Designing a minibinder against translation initiation factor 2

Our target was a sequence from translation initiation factor 2 of Bacillota, a protein that helps start bacterial protein synthesis. The site was a long helical face, where leucines and other nonpolar side chains lay among arginines, lysines and glutamates.

The target sequence: MEVENLKKRIEYLENQVEYLRVSRRVLMNLLEKTEKEKRLLSIKYESENKKLHKDNLKYVYWLWDKNKRILELESRKKSY

The starting design, a 72-residue minibinder: MKIKEALKLLKEAYEEIIEEVGEIIIIIGKLKESGVISEEDYRFMLRQLLGIPNKAKNMVEQVDRQIEEEES

Backbone model:
């Protein structure tokens, strides 16, 4: 087999490898972008859920305080 | 460049093709699982790729035999 024919085949295959490497990099960049966007969205929603849970507990404590005041007022009315 | 050196470089080129295609197959699988590409697109891409590693592996084996002939 002639060395010059082998050099041409090598050159052709190296070009094919480069095309595959470029396509791999494009696909990997797409995957990384998508994973980053999903992580950022997840962090945003976790933060909003945490705030909502705190606000709900605040409202529950406010309701319990209101109920306690009503019971105190009723107790004073009966004991007098 | 000697014929044995050229044969070793040819073998390496085929081995690089096998490696790159394998990595691409893994990545498109992850893109499908993430919903970025459809099952239909994934199967089309896979069909375009699946013959290449087997052809390249056969060429590596042929080149290895030619290298052994040069060493004897």
């Amino acid at each position: 087999m002639e060395v010059e024919n082998l050099k041409k085949r090598i050159e052709y295959l190296e070009n094919q490898v480069e095309y595959l490497r470029v396509s791999r990099r494009v696909l990997m960049n797409l995957l990384e972008k998508t994973e980053k966007e999903k992580r950022l969205l997840s962090i945003k929603y976790e933060s909003e859920n945490k705030k909502l849970h705190k606000d709900n507990l605040k409202y529950v404590y406010w309701l319990w305080d209101k109920n306690k005041r009503i019971l105190e007022l009723e107790s004073r009315k009966k004991s007098y | 460049m000697k014929i044995k050196e050229a044969l070793k470089l040819l073998k390496e080129a085929y081995e690089e093709i096998i490696e790159e295609v394998g990595e691409i197959i893994i990545i498109i699988g992850k893109l499908k699982e993430s919903g970025v590409i459809s099952e239909e697109d994934y199967r089309f891409m896979l069909r375009q790729l699946l013959g290449i590693p087997n052809k390249a592996k056969n060429m590596v084996e042929q080149v290895d035999r030619q290298i052994e002939e040069e060493e004897s």

All structures here were predicted, and every verdict on binding was computed from them rather than measured. Each round mutated the best design so far, which we'll call the reference.

Round 1. With Y14E, E23K and L31H, predicted binding was greatly reduced. These positions in the binder's first helix had touched the target's R9 and L13, its R24, and its L27, L30 and L31, respectively. No reliable pose emerged, so we couldn't divide the blame.

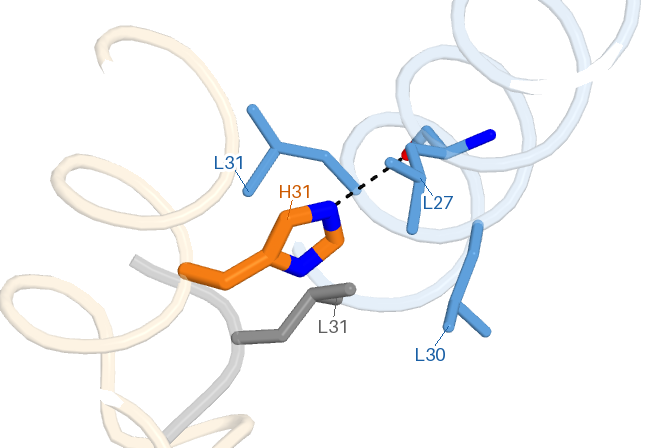
L31H near target L27, L30 and L31, with the old side chain gray, the new one orange and target residues blue. Each close-up shows one of several predicted models, with close polar atoms joined by dashes; some don't hold up in repeat predictions, and the text doesn't count them.

Round 2. I24N left predicted binding essentially unchanged. The isoleucine had rested against target L20 and R24. Asparagine hydrogen-bonded to their backbones and to target S23, perhaps making up for lost nonpolar contact.

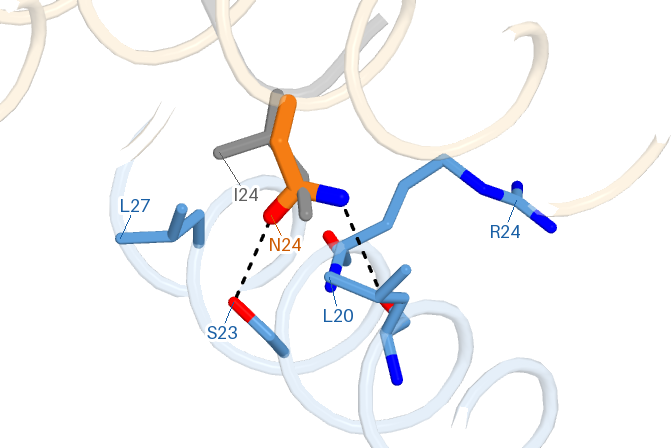
I24N with target L20, S23, R24 and L27.

Round 3. L10F was predicted to bind far worse. The leucine, in the first helix, had nestled against target R9 and I10, and with phenylalanine the complex couldn't be modelled with confidence. A rigid ring was probably too bulky there.

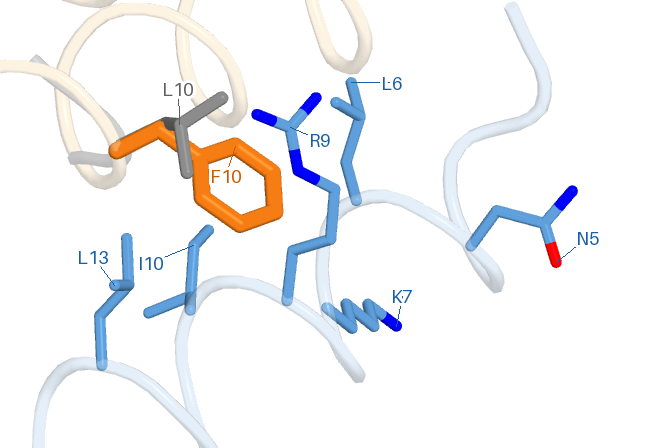
L10F, laid onto the reference pose, with target N5, L6, K7, R9, I10 and L13.

Round 4. Together, L10A, A13N and L31V made a much poorer predicted binder, with no dependable pose. Two interface leucines shrank, and a polar amide replaced the alanine facing target L13. Any of these might have weakened the nonpolar seam.

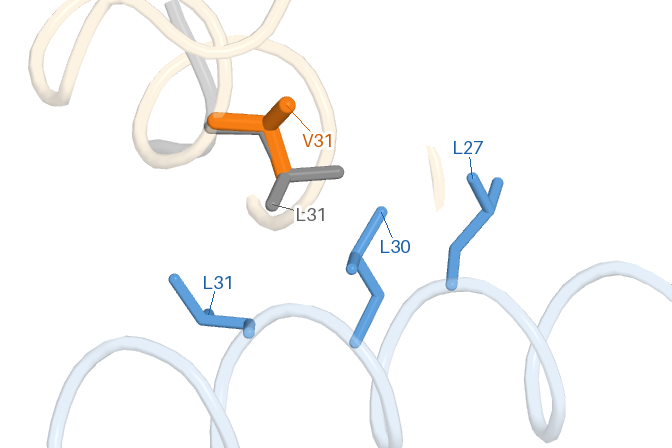
L31V, laid onto the reference pose, with target L27, L30 and L31.

Round 5. L9R was predicted to improve binding. This first-helix leucine had only grazed target I10. Arginine laid its long stem against that residue and formed a salt bridge with target E14, a pairing that likely explained the gain. We carried L9R forward in the new reference.

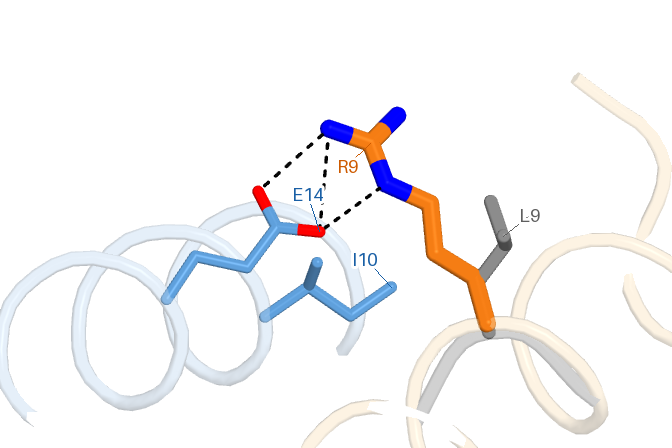
L9R with target I10 and E14.

Round 6. L31H, now alone, was expected to hurt binding badly. Leucine had met target L27, L30 and L31, whereas histidine kept only L31. Elsewhere, binder E23 lost its salt bridge to target R24, and binder I24 and V36 lost nonpolar contacts. A polar ring seemed ill suited to this leucine cluster.

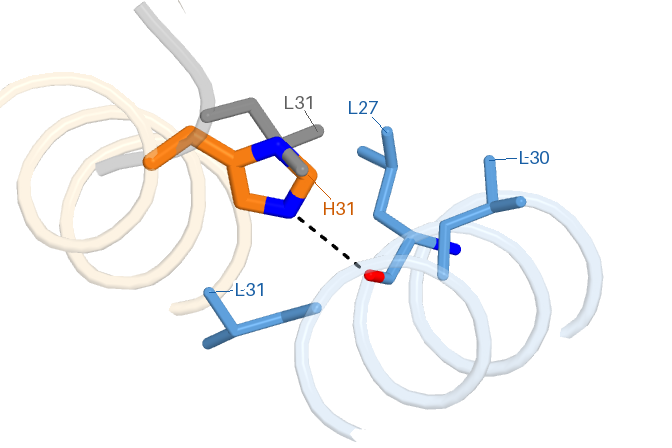
L31H with target L27, L30 and L31.

Round 7. K2Y, L10Y and E16D sharply reduced predicted binding. The pose changed, taking binder residue 10 from target R9 and I10 down to L20, S23, R24 and L27. Position 16 lost its hold on target V17 and R21, and loop position 2 lost its faint touch on V3. The ring at 10 was a suspect, given round 3, but wasn't isolated.

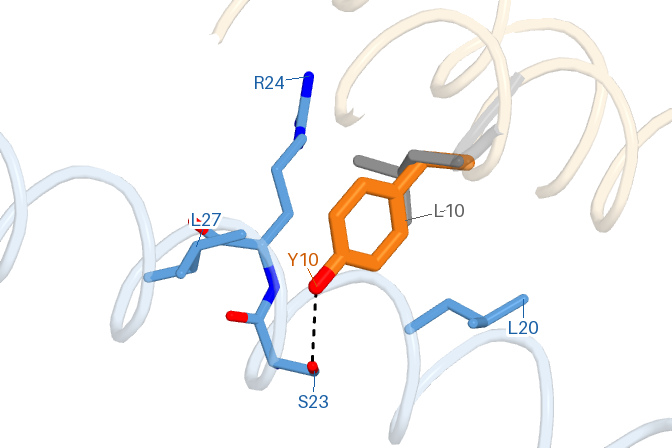
L10Y, with the old binder laid onto the new pose, and target L20, S23, R24 and L27.

Round 8. The combination L10I, A13L and E20I was predicted to bind better. Isoleucine 10 added target L6 and L13 to its contacts. Where alanine 13 had touched only target L13, leucine also reached I10, E14 and V17. Isoleucine 20 stayed against target L20 and R24 but gave up the glutamate's salt bridges to R21 and R24. Broader nonpolar packing plausibly outweighed that loss, and all three mutations entered the reference.

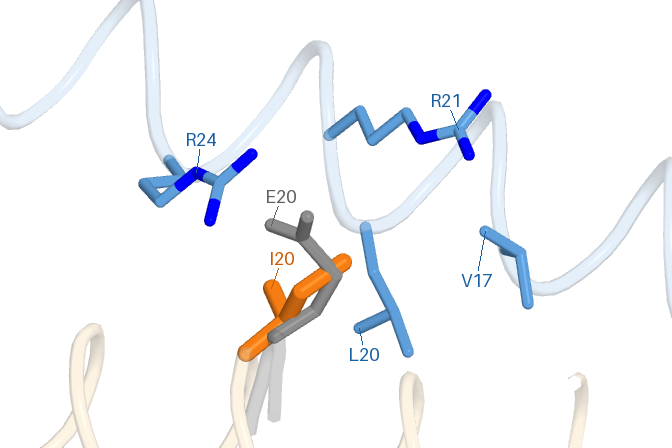
E20I with target V17, L20, R21 and R24.

Round 9. After A6L, E16D and I20E, predicted binding was about the same. Leucine 6 spread from target L6 onto V3, K7 and I10, aspartate 16 kept the salt bridge to target R21, and glutamate 20 regained its bridges. Position 20 seemed to accept either chemistry, though the mutations could have offset one another.

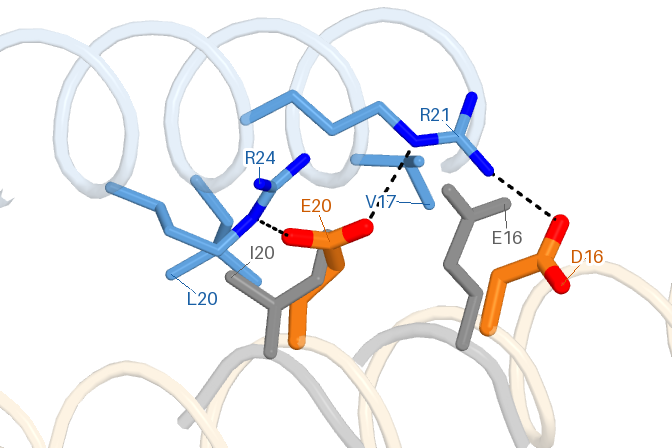
I20E and E16D with target V17, L20, R21 and R24.

Round 10. I24L made no real difference to predicted binding. Leucine kept target R24 and added S23, while binder I28 slipped off target L27. As with asparagine, position 24 looked permissive.

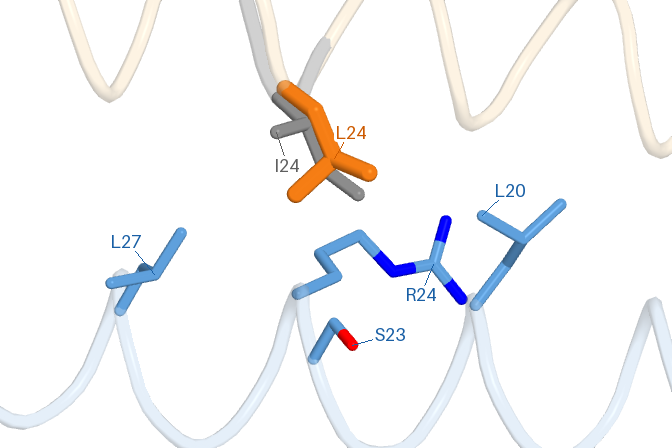
I24L with target L20, S23, R24 and L27.

Round 11. Q66Y, in the binder's second helix, left predicted binding where it was. Tyrosine leaned on target M1 just as glutamine had, so the ring found no new partner.

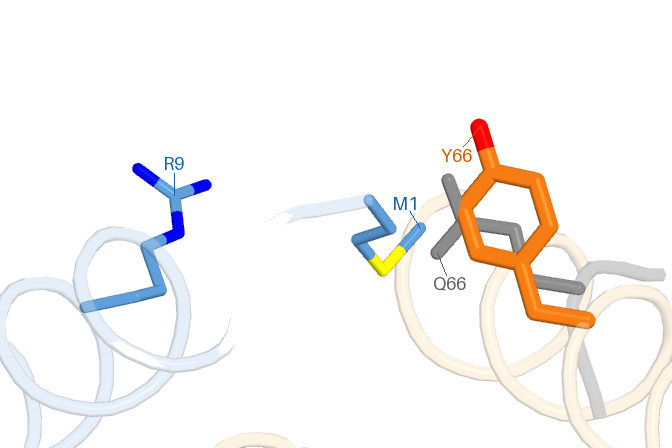
Q66Y with target M1 and R9.

Round 12. R9H, I10F and E16H were predicted to impair binding severely, and no trustworthy pose remained. Histidines replaced the residues that had bridged to target E14 and R21, and a ring returned to position 10. Lost charge pairs, crowding or both could have been responsible.

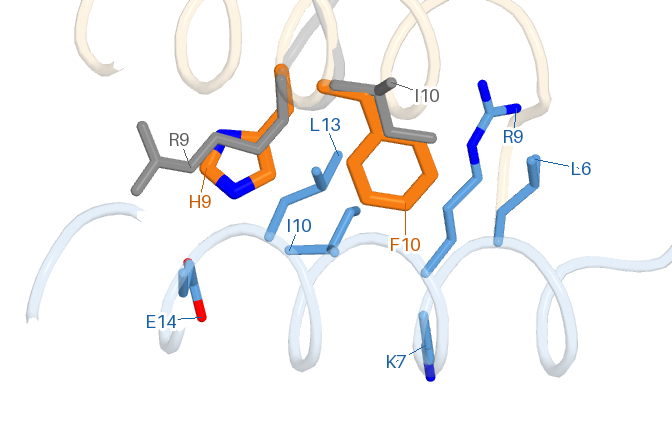
I10F and R9H, laid onto the reference pose, with target L6, K7, R9, I10, L13 and E14.

Round 13. With I10L, predicted binding held steady. Leucine kept target R9 and I10 but let go of L6 and L13. So isoleucine probably wasn't the source of round 8's gain. Taken with round 9, this pointed toward A13L, although that mutation was never tested alone.

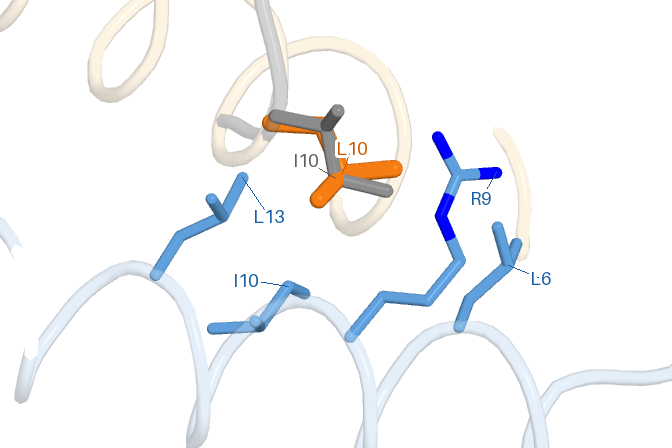
I10L with target L6, R9, I10 and L13.

Round 14. I10N, E16I and I28L gave a poorer predicted binder. Asparagine 10 retained only target R9. Isoleucine 16 still touched target V17 but couldn't form a salt bridge with R21, and residue 28 stayed on target L27. The losses at 10 and 16 were the likelier causes.

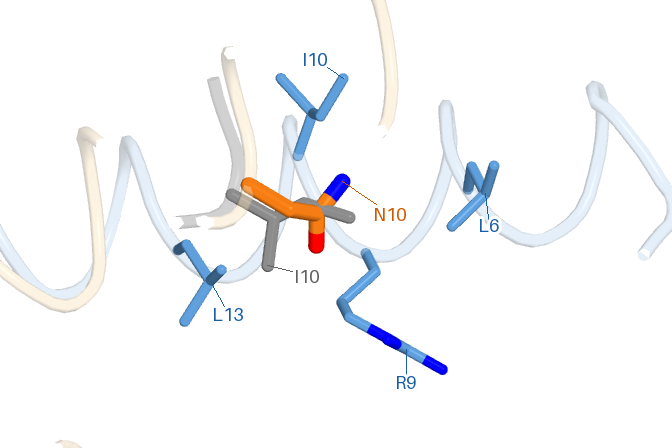
I10N with target L6, R9, I10 and L13.

Round 15. I27L was expected neither to help nor to hurt. Leucine held target L27 and M28 but lost L31, while binder I24 picked up target L27. Either nonpolar shape apparently served.

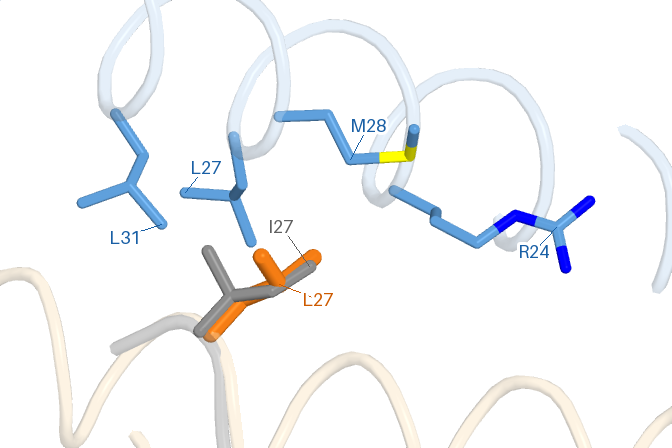
I27L with target R24, L27, M28 and L31.

Round 16. Predicted binding was effectively unchanged by I10V. Of isoleucine's partners, valine kept only target I10. The extent of contact here seemed to matter less than having a branched, nonpolar side chain.

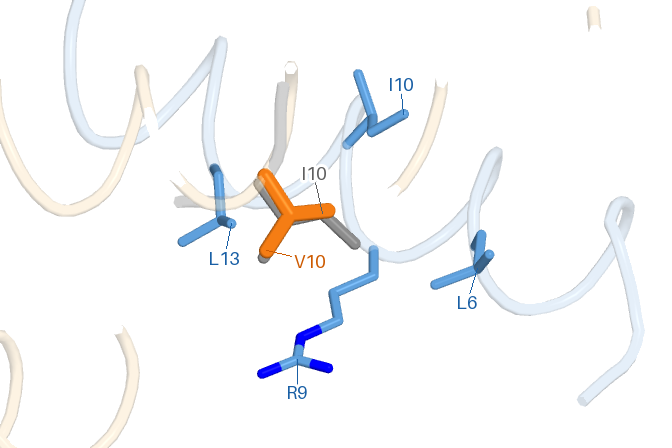
I10V with target L6, R9, I10 and L13.

Round 17. M59H was predicted to bind about as well as the reference. At this second-helix position, both side chains merely brushed target R9, so there was presumably little to gain or lose.

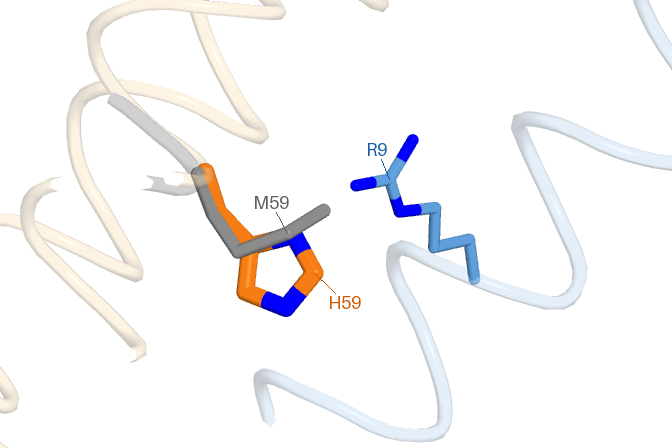
M59H with target R9.

The best design was therefore the one from round 8, carrying L9R, L10I, A13L and E20I. It had a confidently modelled interface and was predicted to bind far better than the start.

The final sequence: MKIKEALKRIKELYEEIIEIVGEIIIIIGKLKESGVISEEDYRFMLRQLLGIPNKAKNMVEQVDRQIEEEES

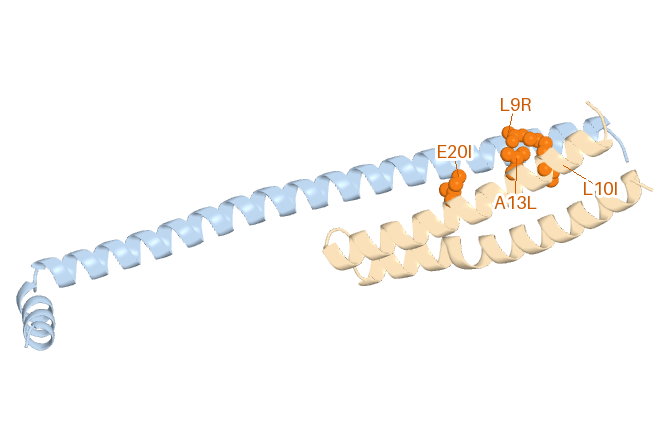
The final complex, with the target pale blue, the binder pale orange and side chains that differ from the start as orange spheres.

So what did this target want? The predictions favored a long helix laying nonpolar side chains along the target's face, from L6 to L31. Binder position 10 did best with leucine, isoleucine or valine. Position 13 appeared to favor leucine, reaching across target I10, L13 and V17, and position 31 favored leucine against the target's leucine cluster. Beside that seam, the models favored arginine at binder position 9 for target E14 and, less certainly, an acidic residue at 16 for target R21. Binder positions 20, 24, 27, 59 and 66 tolerated the substitutions tried.

The clearest things to avoid were phenylalanine at binder position 10 and histidine at 31, each of which sharply reduced predicted binding on its own. Tyrosine, alanine or asparagine at 10, and removing the charges at 9 or 16, also appeared in poorer predicted binders, but only alongside other mutations.